User: The target is ribosome-binding factor A from Pseudomonadota.

Target sequence: MPREFSRTVRVAQTIKRAIAVLVSDWMRDRQFGMGSVTAVDVSPDMTQSRIYVSVYGSEDKSATLSELNYHSGRFRYLLSKEVRLRNIPALEFVLDESIEHGDGMSQMIGSLRSESQDG

Starting binder: ESPFALSLSVDNIEIFFFRNGNKVTVRIGDEEYEADADDKEAFRRLAKRIKKISPRAFFFFLRFFLRR

All structures and binding changes here are computed predictions, unconfirmed by measurement.

Does the binder attach better after Leu6Lys and Phe59Tyr?

Reply: No, it is predicted to attach far less well, with no reliable pose. In the starting design, our baseline, Leu6 on the first strand rests against the target's Ala39 and Asp41. Phe59 on the second helix meets target Glu97, Ser98 and His101. Burying lysine's charge at the strand interface could be costly, though this pair cannot separate the mutations.

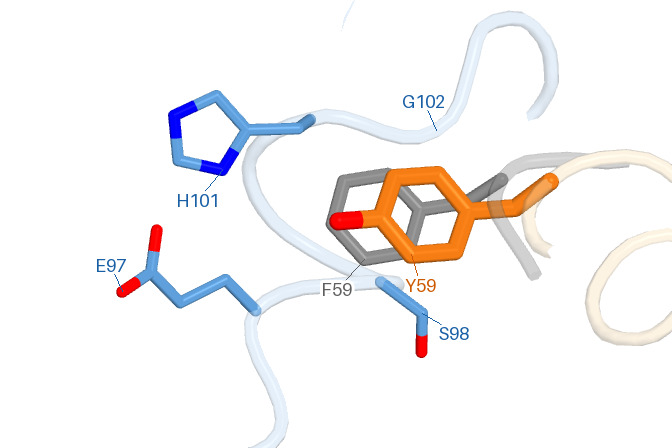
Phe59Tyr near target Glu97, Ser98 and His101, with the old side chain gray, the new one orange and the target's residues blue. Dashes in these pictures mark polar contacts in a single prediction; the discussion ignores those that don't recur across predictions.

User: Ala5Lys with Ser9Lys: keep or toss?

Reply: Toss; predicted binding is far worse, and no clear pose emerges. Binder Ala5 and Ser9 form backbone hydrogen bonds with target Val42 and Thr38, pairing strand to strand. Ala5 also nestles against target Thr8 and Val9, where lysine may not fit. Ser9 hydrogen-bonds to target Lys16, which could repel another lysine.

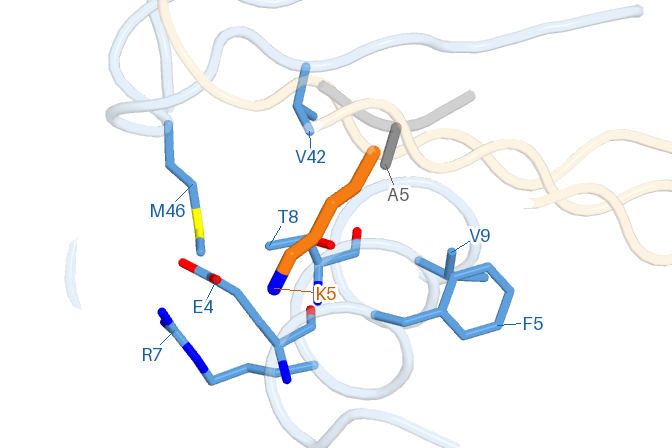
Ala5Lys laid onto the earlier pose, near target Thr8, Val9 and Val42.

User: Do Arg27Ser and Arg56Ser raise, lower or preserve binding?

Reply: They lower it in the prediction. Binder position 27 still touches target Phe5. At 56, serine keeps arginine's hydrogen bond to target Ser98 but gives up its salt bridge to Asp96 and its packing on Ser98 and Ile99. Binder Glu14 also loses its salt bridge to target Arg17. The missing charge and reach at 56 are a plausible cause.

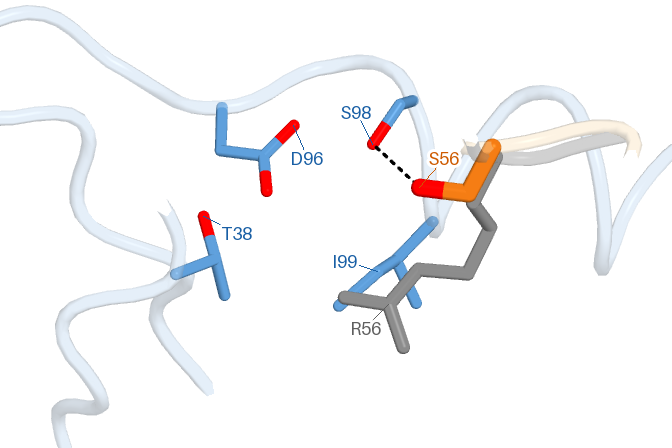
Arg56Ser beside target Asp96, Ser98 and Ile99.

User: What's the verdict on Arg27Met with Phe59Tyr?

Reply: Neutral: predicted binding is about unchanged, so the baseline stays. Met27 keeps target Phe5 and adds Met1. Tyr59 keeps the old ring's partners and adds target Met105, while binder Leu66 reaches target Met108. These extra contacts bring no evident gain. Since tyrosine is tolerated here, Leu6Lys probably caused the first design's decline.

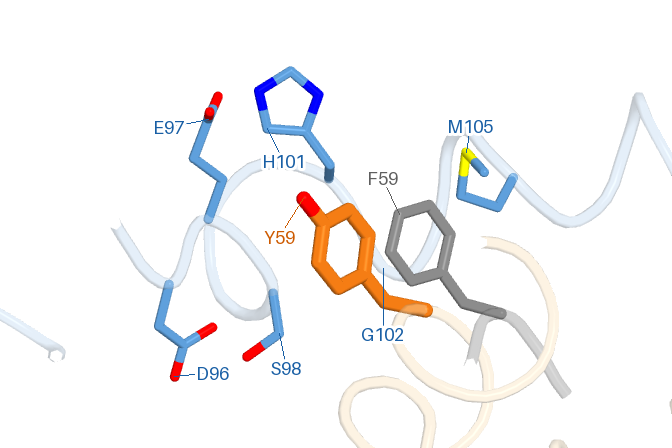
Phe59Tyr among target Glu97, Ser98, His101 and Met105.

User: Does it attach better with Glu14Pro and Phe18Leu?

Reply: No, the prediction is far worse, without a trustworthy pose. Both sit on the binder's second strand. Glu14 hydrogen-bonds to target Gln13 and forms salt bridges with Lys16 and Arg17, while Phe18 leans on target Glu4 and Phe5. Proline removes the charge and a backbone hydrogen-bond donor, so it may also distort the strand.

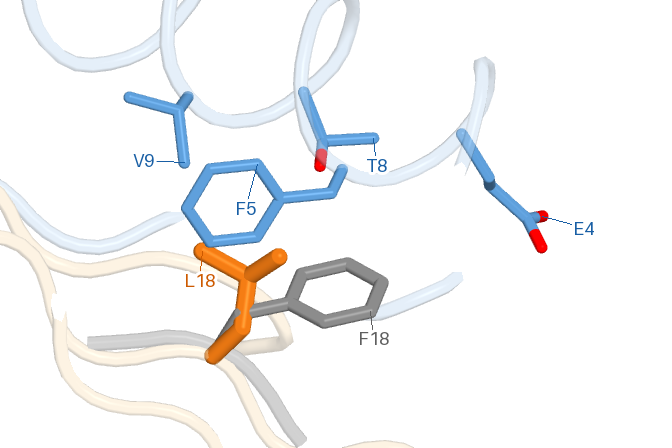
Phe18Leu laid onto the earlier pose, near target Glu4, Phe5, Thr8 and Val9.

User: Keep or toss Phe60Ala with Arg68Gln?

Reply: Toss; computed binding falls sharply and the pose becomes uncertain. Binder Phe60, on the second helix, fills a space among target Ala39, Tyr52, Asp96 and Ser98, which alanine would leave mostly empty. The terminal Arg68 only grazes target Arg50, making position 60 the likelier cause.

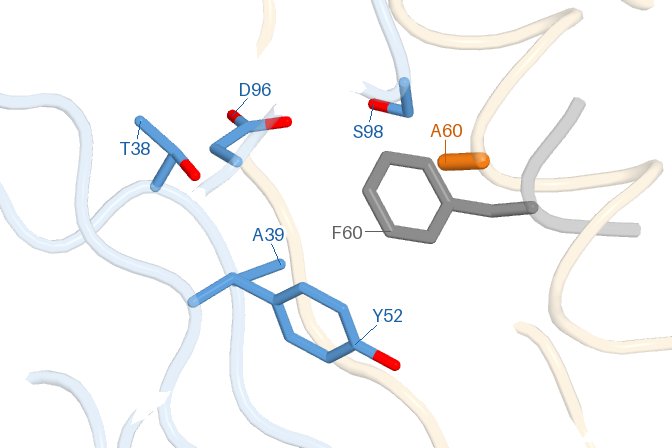
Phe60Ala facing target Ala39, Tyr52, Asp96 and Ser98.

User: Which way do Ala5Ser and Leu8Lys move binding?

Reply: Far downward, by prediction, with no dependable pose. Both make the binder's pairing strand more polar: a hydroxyl replaces the plain methyl beside target Thr8 and Val9, and a charge replaces the leucine against target Ala39. Either could be costly to shield from water.

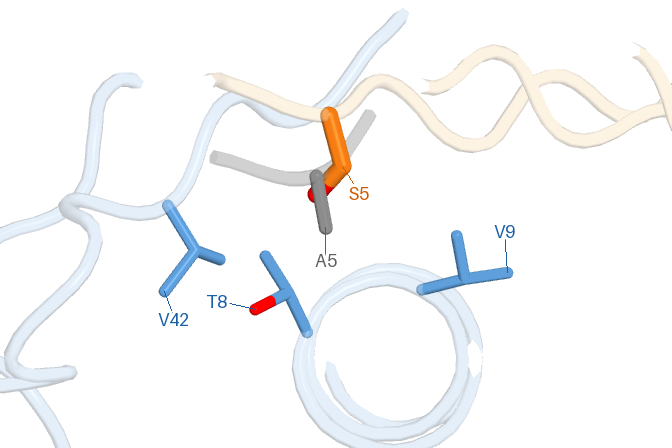
Ala5Ser next to target Thr8, Val9 and Val42.

User: And the verdict on Leu6Phe with Phe17His?

Reply: Unfavourable: predicted binding is much weaker, and the binder has no convincing placement. A rigid ring may not fit where Leu6 meets target Ala39 and Asp41. Binder Phe17 merely brushes target Val9, so any harm from histidine might come through the binder's own fold.

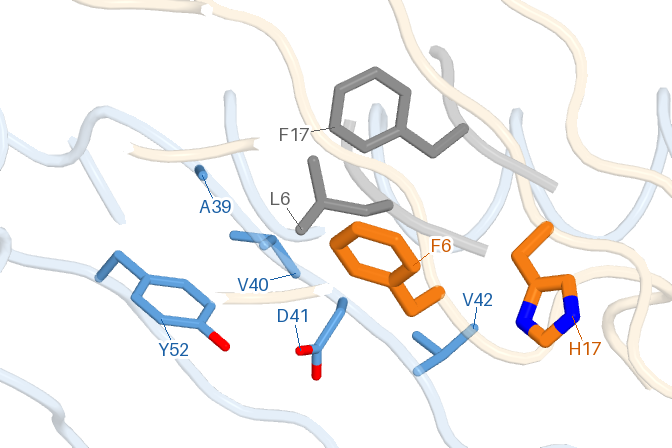
Leu6Phe and Phe17His laid onto the earlier pose, with target Ala39, Asp41 and Tyr52.

User: Is attachment better after Ser7Tyr and Phe16Thr?

Reply: No, it is expected to be weaker. Tyr7 retains serine's contacts with target Ala12, Gln13 and Lys16, and its backbone bond to Val40. Thr16 keeps target Val9 but trades Gln13 for Phe5. Elsewhere, binder Phe4 loses its backbone bond to target Val42, and binder Ser9 and Glu14 lose their polar links to target Lys16. Added bulk at 7 or lost bulk at 16 may unsettle the pairing.

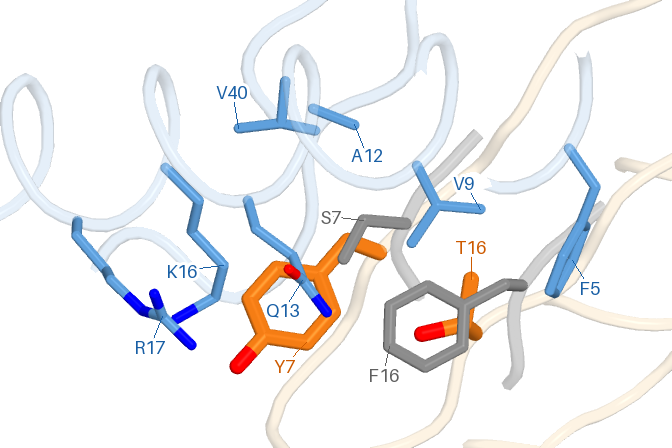
Ser7Tyr and Phe16Thr against target Phe5, Val9, Ala12, Gln13 and Lys16.

User: Phe4Tyr and Phe60Leu: keep or toss?

Reply: Toss; modelled binding is far worse, with the pose unresolved. Binder Phe4 begins the first strand against target Thr8 and Pro44, and tyrosine makes it longer. Leu60 stays hydrophobic but lacks the broad ring that met target Tyr52. This echoes Phe60Ala, although neither design isolates position 60.

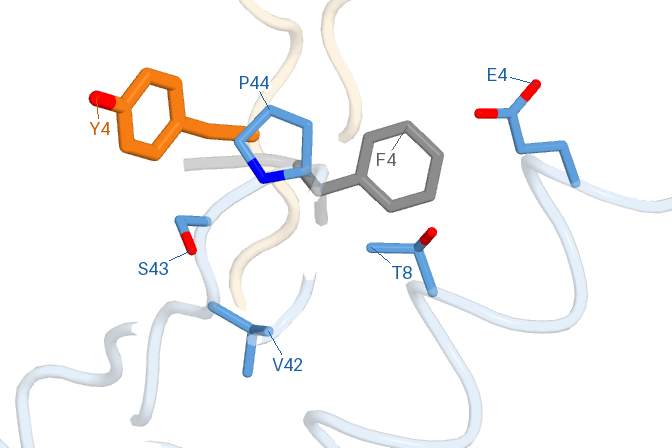
Phe4Tyr near target Thr8, Val42 and Pro44.

User: Do Ser7Val and Phe18Leu raise, lower or preserve binding?

Reply: They roughly preserve predicted binding, and the baseline stands. Val7 keeps serine's partners, suggesting the hydroxyl is dispensable. Leu18 holds target Phe5 and swaps Glu4 for Thr8, while binder Leu6 slips off target Ala39. Tolerance of Leu18 here points to Glu14Pro as the main problem in that earlier pair.

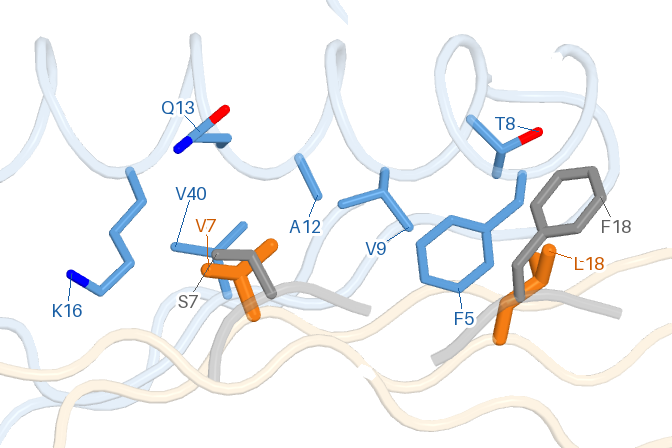
Ser7Val and Phe18Leu beside target Phe5, Thr8, Ala12, Gln13 and Lys16.

User: What's the verdict on Phe16Val with Phe60Ser?

Reply: Unfavourable, with far weaker predicted binding and no settled pose. Valine offers less surface than binder Phe16 did to target Val9 and Gln13, and serine can hardly fill the space by target Ala39 and Tyr52. Each smaller residue at 60 has accompanied a steep decline, suggesting the ring matters.

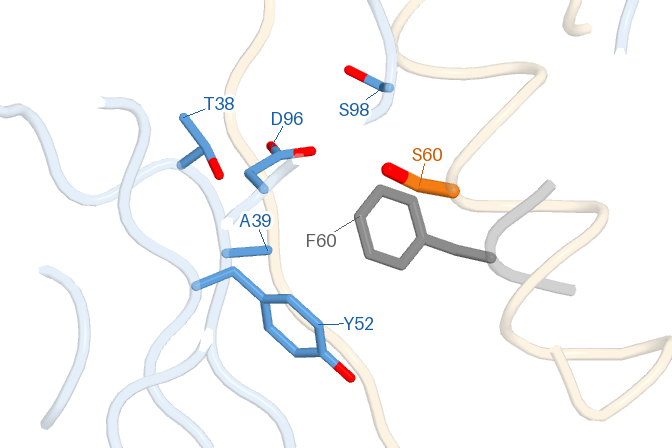
Phe60Ser opposite target Ala39, Tyr52, Asp96 and Ser98.

User: Does the binder attach better with Ala5Leu and Phe18Trp?

Reply: No, far less well in the prediction, which finds no credible pose. Leucine may crowd target Thr8 and Val9, and tryptophan may crowd target Glu4 and Phe5. Lysine, serine and leucine at binder position 5 all exceed alanine in size, so a tight space would fit these results, though each came with another mutation.

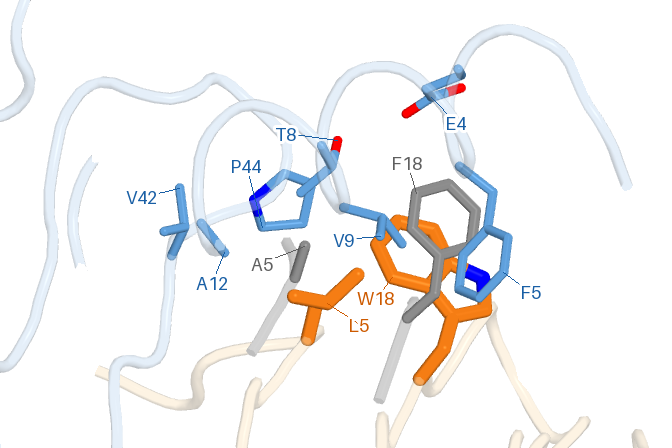
Ala5Leu and Phe18Trp near target Glu4, Phe5, Thr8 and Val9.

User: Keep or toss Ser2Asp with Phe4His?

Reply: Keep; predicted binding improves, and this becomes the baseline. Binder Asp2, like serine, only skims target Pro44. His4 lightly touches target Val42, Ser43 and Pro44, without phenylalanine's firm packing or its backbone bond to Val42. The contacts don't explain the gain, and neither mutation can be credited alone.

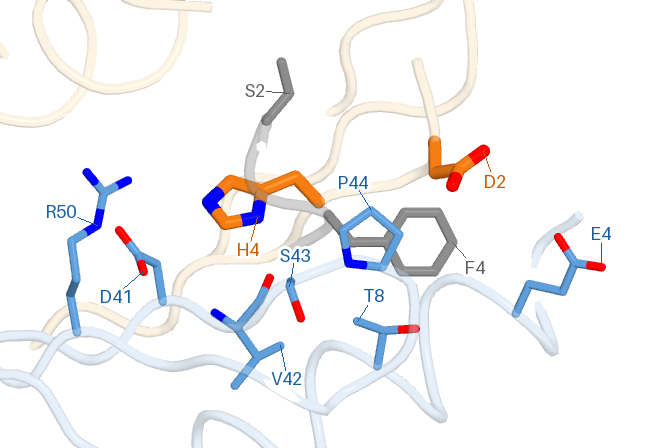
Ser2Asp and Phe4His near target Thr8, Val42, Ser43 and Pro44.

User: On that baseline, what do Glu1Asp and Lys48Arg do to binding?

Reply: They lower it, as modelled, so both are dropped. Neither binder position, at the amino terminus or in the first helix, has a lasting target contact before or after. Yet the pose shifts. Binder Ser9 and Glu14 lose hydrogen bonds to target Lys16 and Gln13, and binder Val10 leaves target Thr38. New packing of binder Ser9, Phe16 and Arg44 on target Lys16, Phe5 and Ile109, respectively, apparently doesn't compensate. Why these charge-preserving mutations move the binder is unclear.

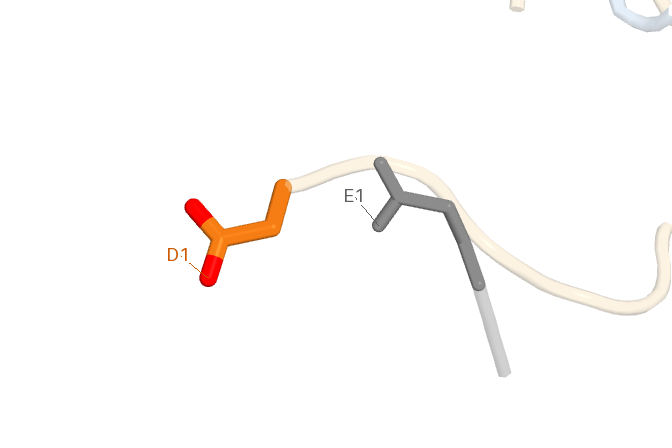
Glu1Asp with the old binder laid onto the new pose, and no target residue close enough to draw.

User: What's the verdict on Pro3Gly with Lys52Ala?

Reply: Favourable: predicted binding improves, and both join the baseline. Binder Pro3 only brushes target Ser43 and Pro44, whereas Gly3 makes a backbone hydrogen bond to target Thr8, perhaps allowed by glycine's flexibility. Position 52, in the binder's first helix, stays clear of the target. The pose shifts: binder Phe16 gains target Phe5, Phe58 gains target Ser106, and Phe18 moves from target Glu4 and Phe5 to Ser6. Binder Thr25 also leaves target Phe5. Either mutation may contribute.

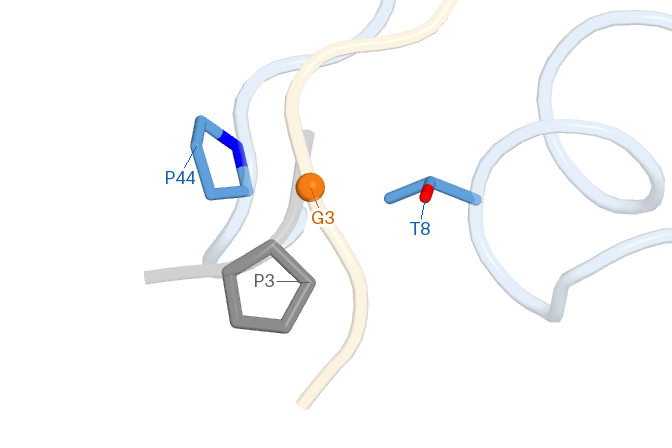
Pro3Gly near target Thr8 and Pro44.

User: Which design is best overall?

Reply: The one carrying Ser2Asp, Pro3Gly, Phe4His and Lys52Ala. It is predicted to bind far better than the start, with a confidently modelled interface.

Its sequence: EDGHALSLSVDNIEIFFFRNGNKVTVRIGDEEYEADADDKEAFRRLAKRIKAISPRAFFFFLRFFLRR

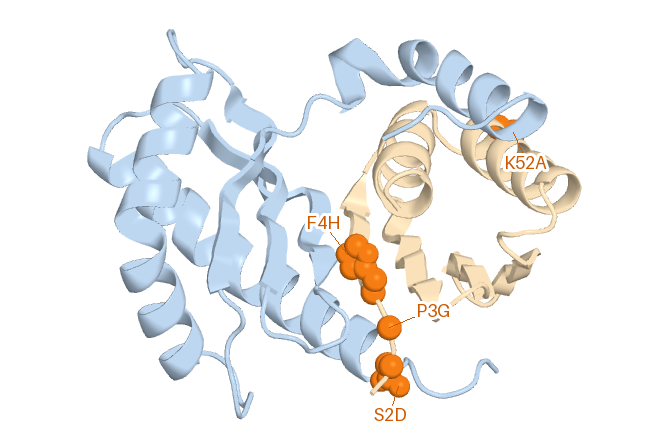
The final complex, with the target pale blue, the binder pale orange and side chains that differ from the start as orange spheres.

User: What does this target want from a binder?

Reply: The predictions favor a strand that pairs with target Thr38, Val40 and Val42 through binder positions 9, 7 and 5. It does best with tiny alanine at 5, leucines at 6 and 8, a small serine or valine at 7, and serine at 9 to meet target Lys16. Ahead of it, they favor Asp2, flexible Gly3 and His4, with Ala52 in the first helix, though these arrived in pairs.

On the second strand, they favor acidic Glu14 facing target Gln13 and Lys16, phenylalanine at 16 over target Phe5 and Val9, and phenylalanine or leucine at 18. On the second helix, they favor Arg56 for target Asp96, phenylalanine or tyrosine at 59, and phenylalanine at 60 against target Ala39 and Tyr52. Binder Phe58 and Leu62 add packing on target Ile109, though neither was varied.

With the caution that every mutation had a partner, the predictions argue against lysine or extra bulk at positions 5 to 9, proline in the second strand, and smaller side chains at 16, 56 or 60.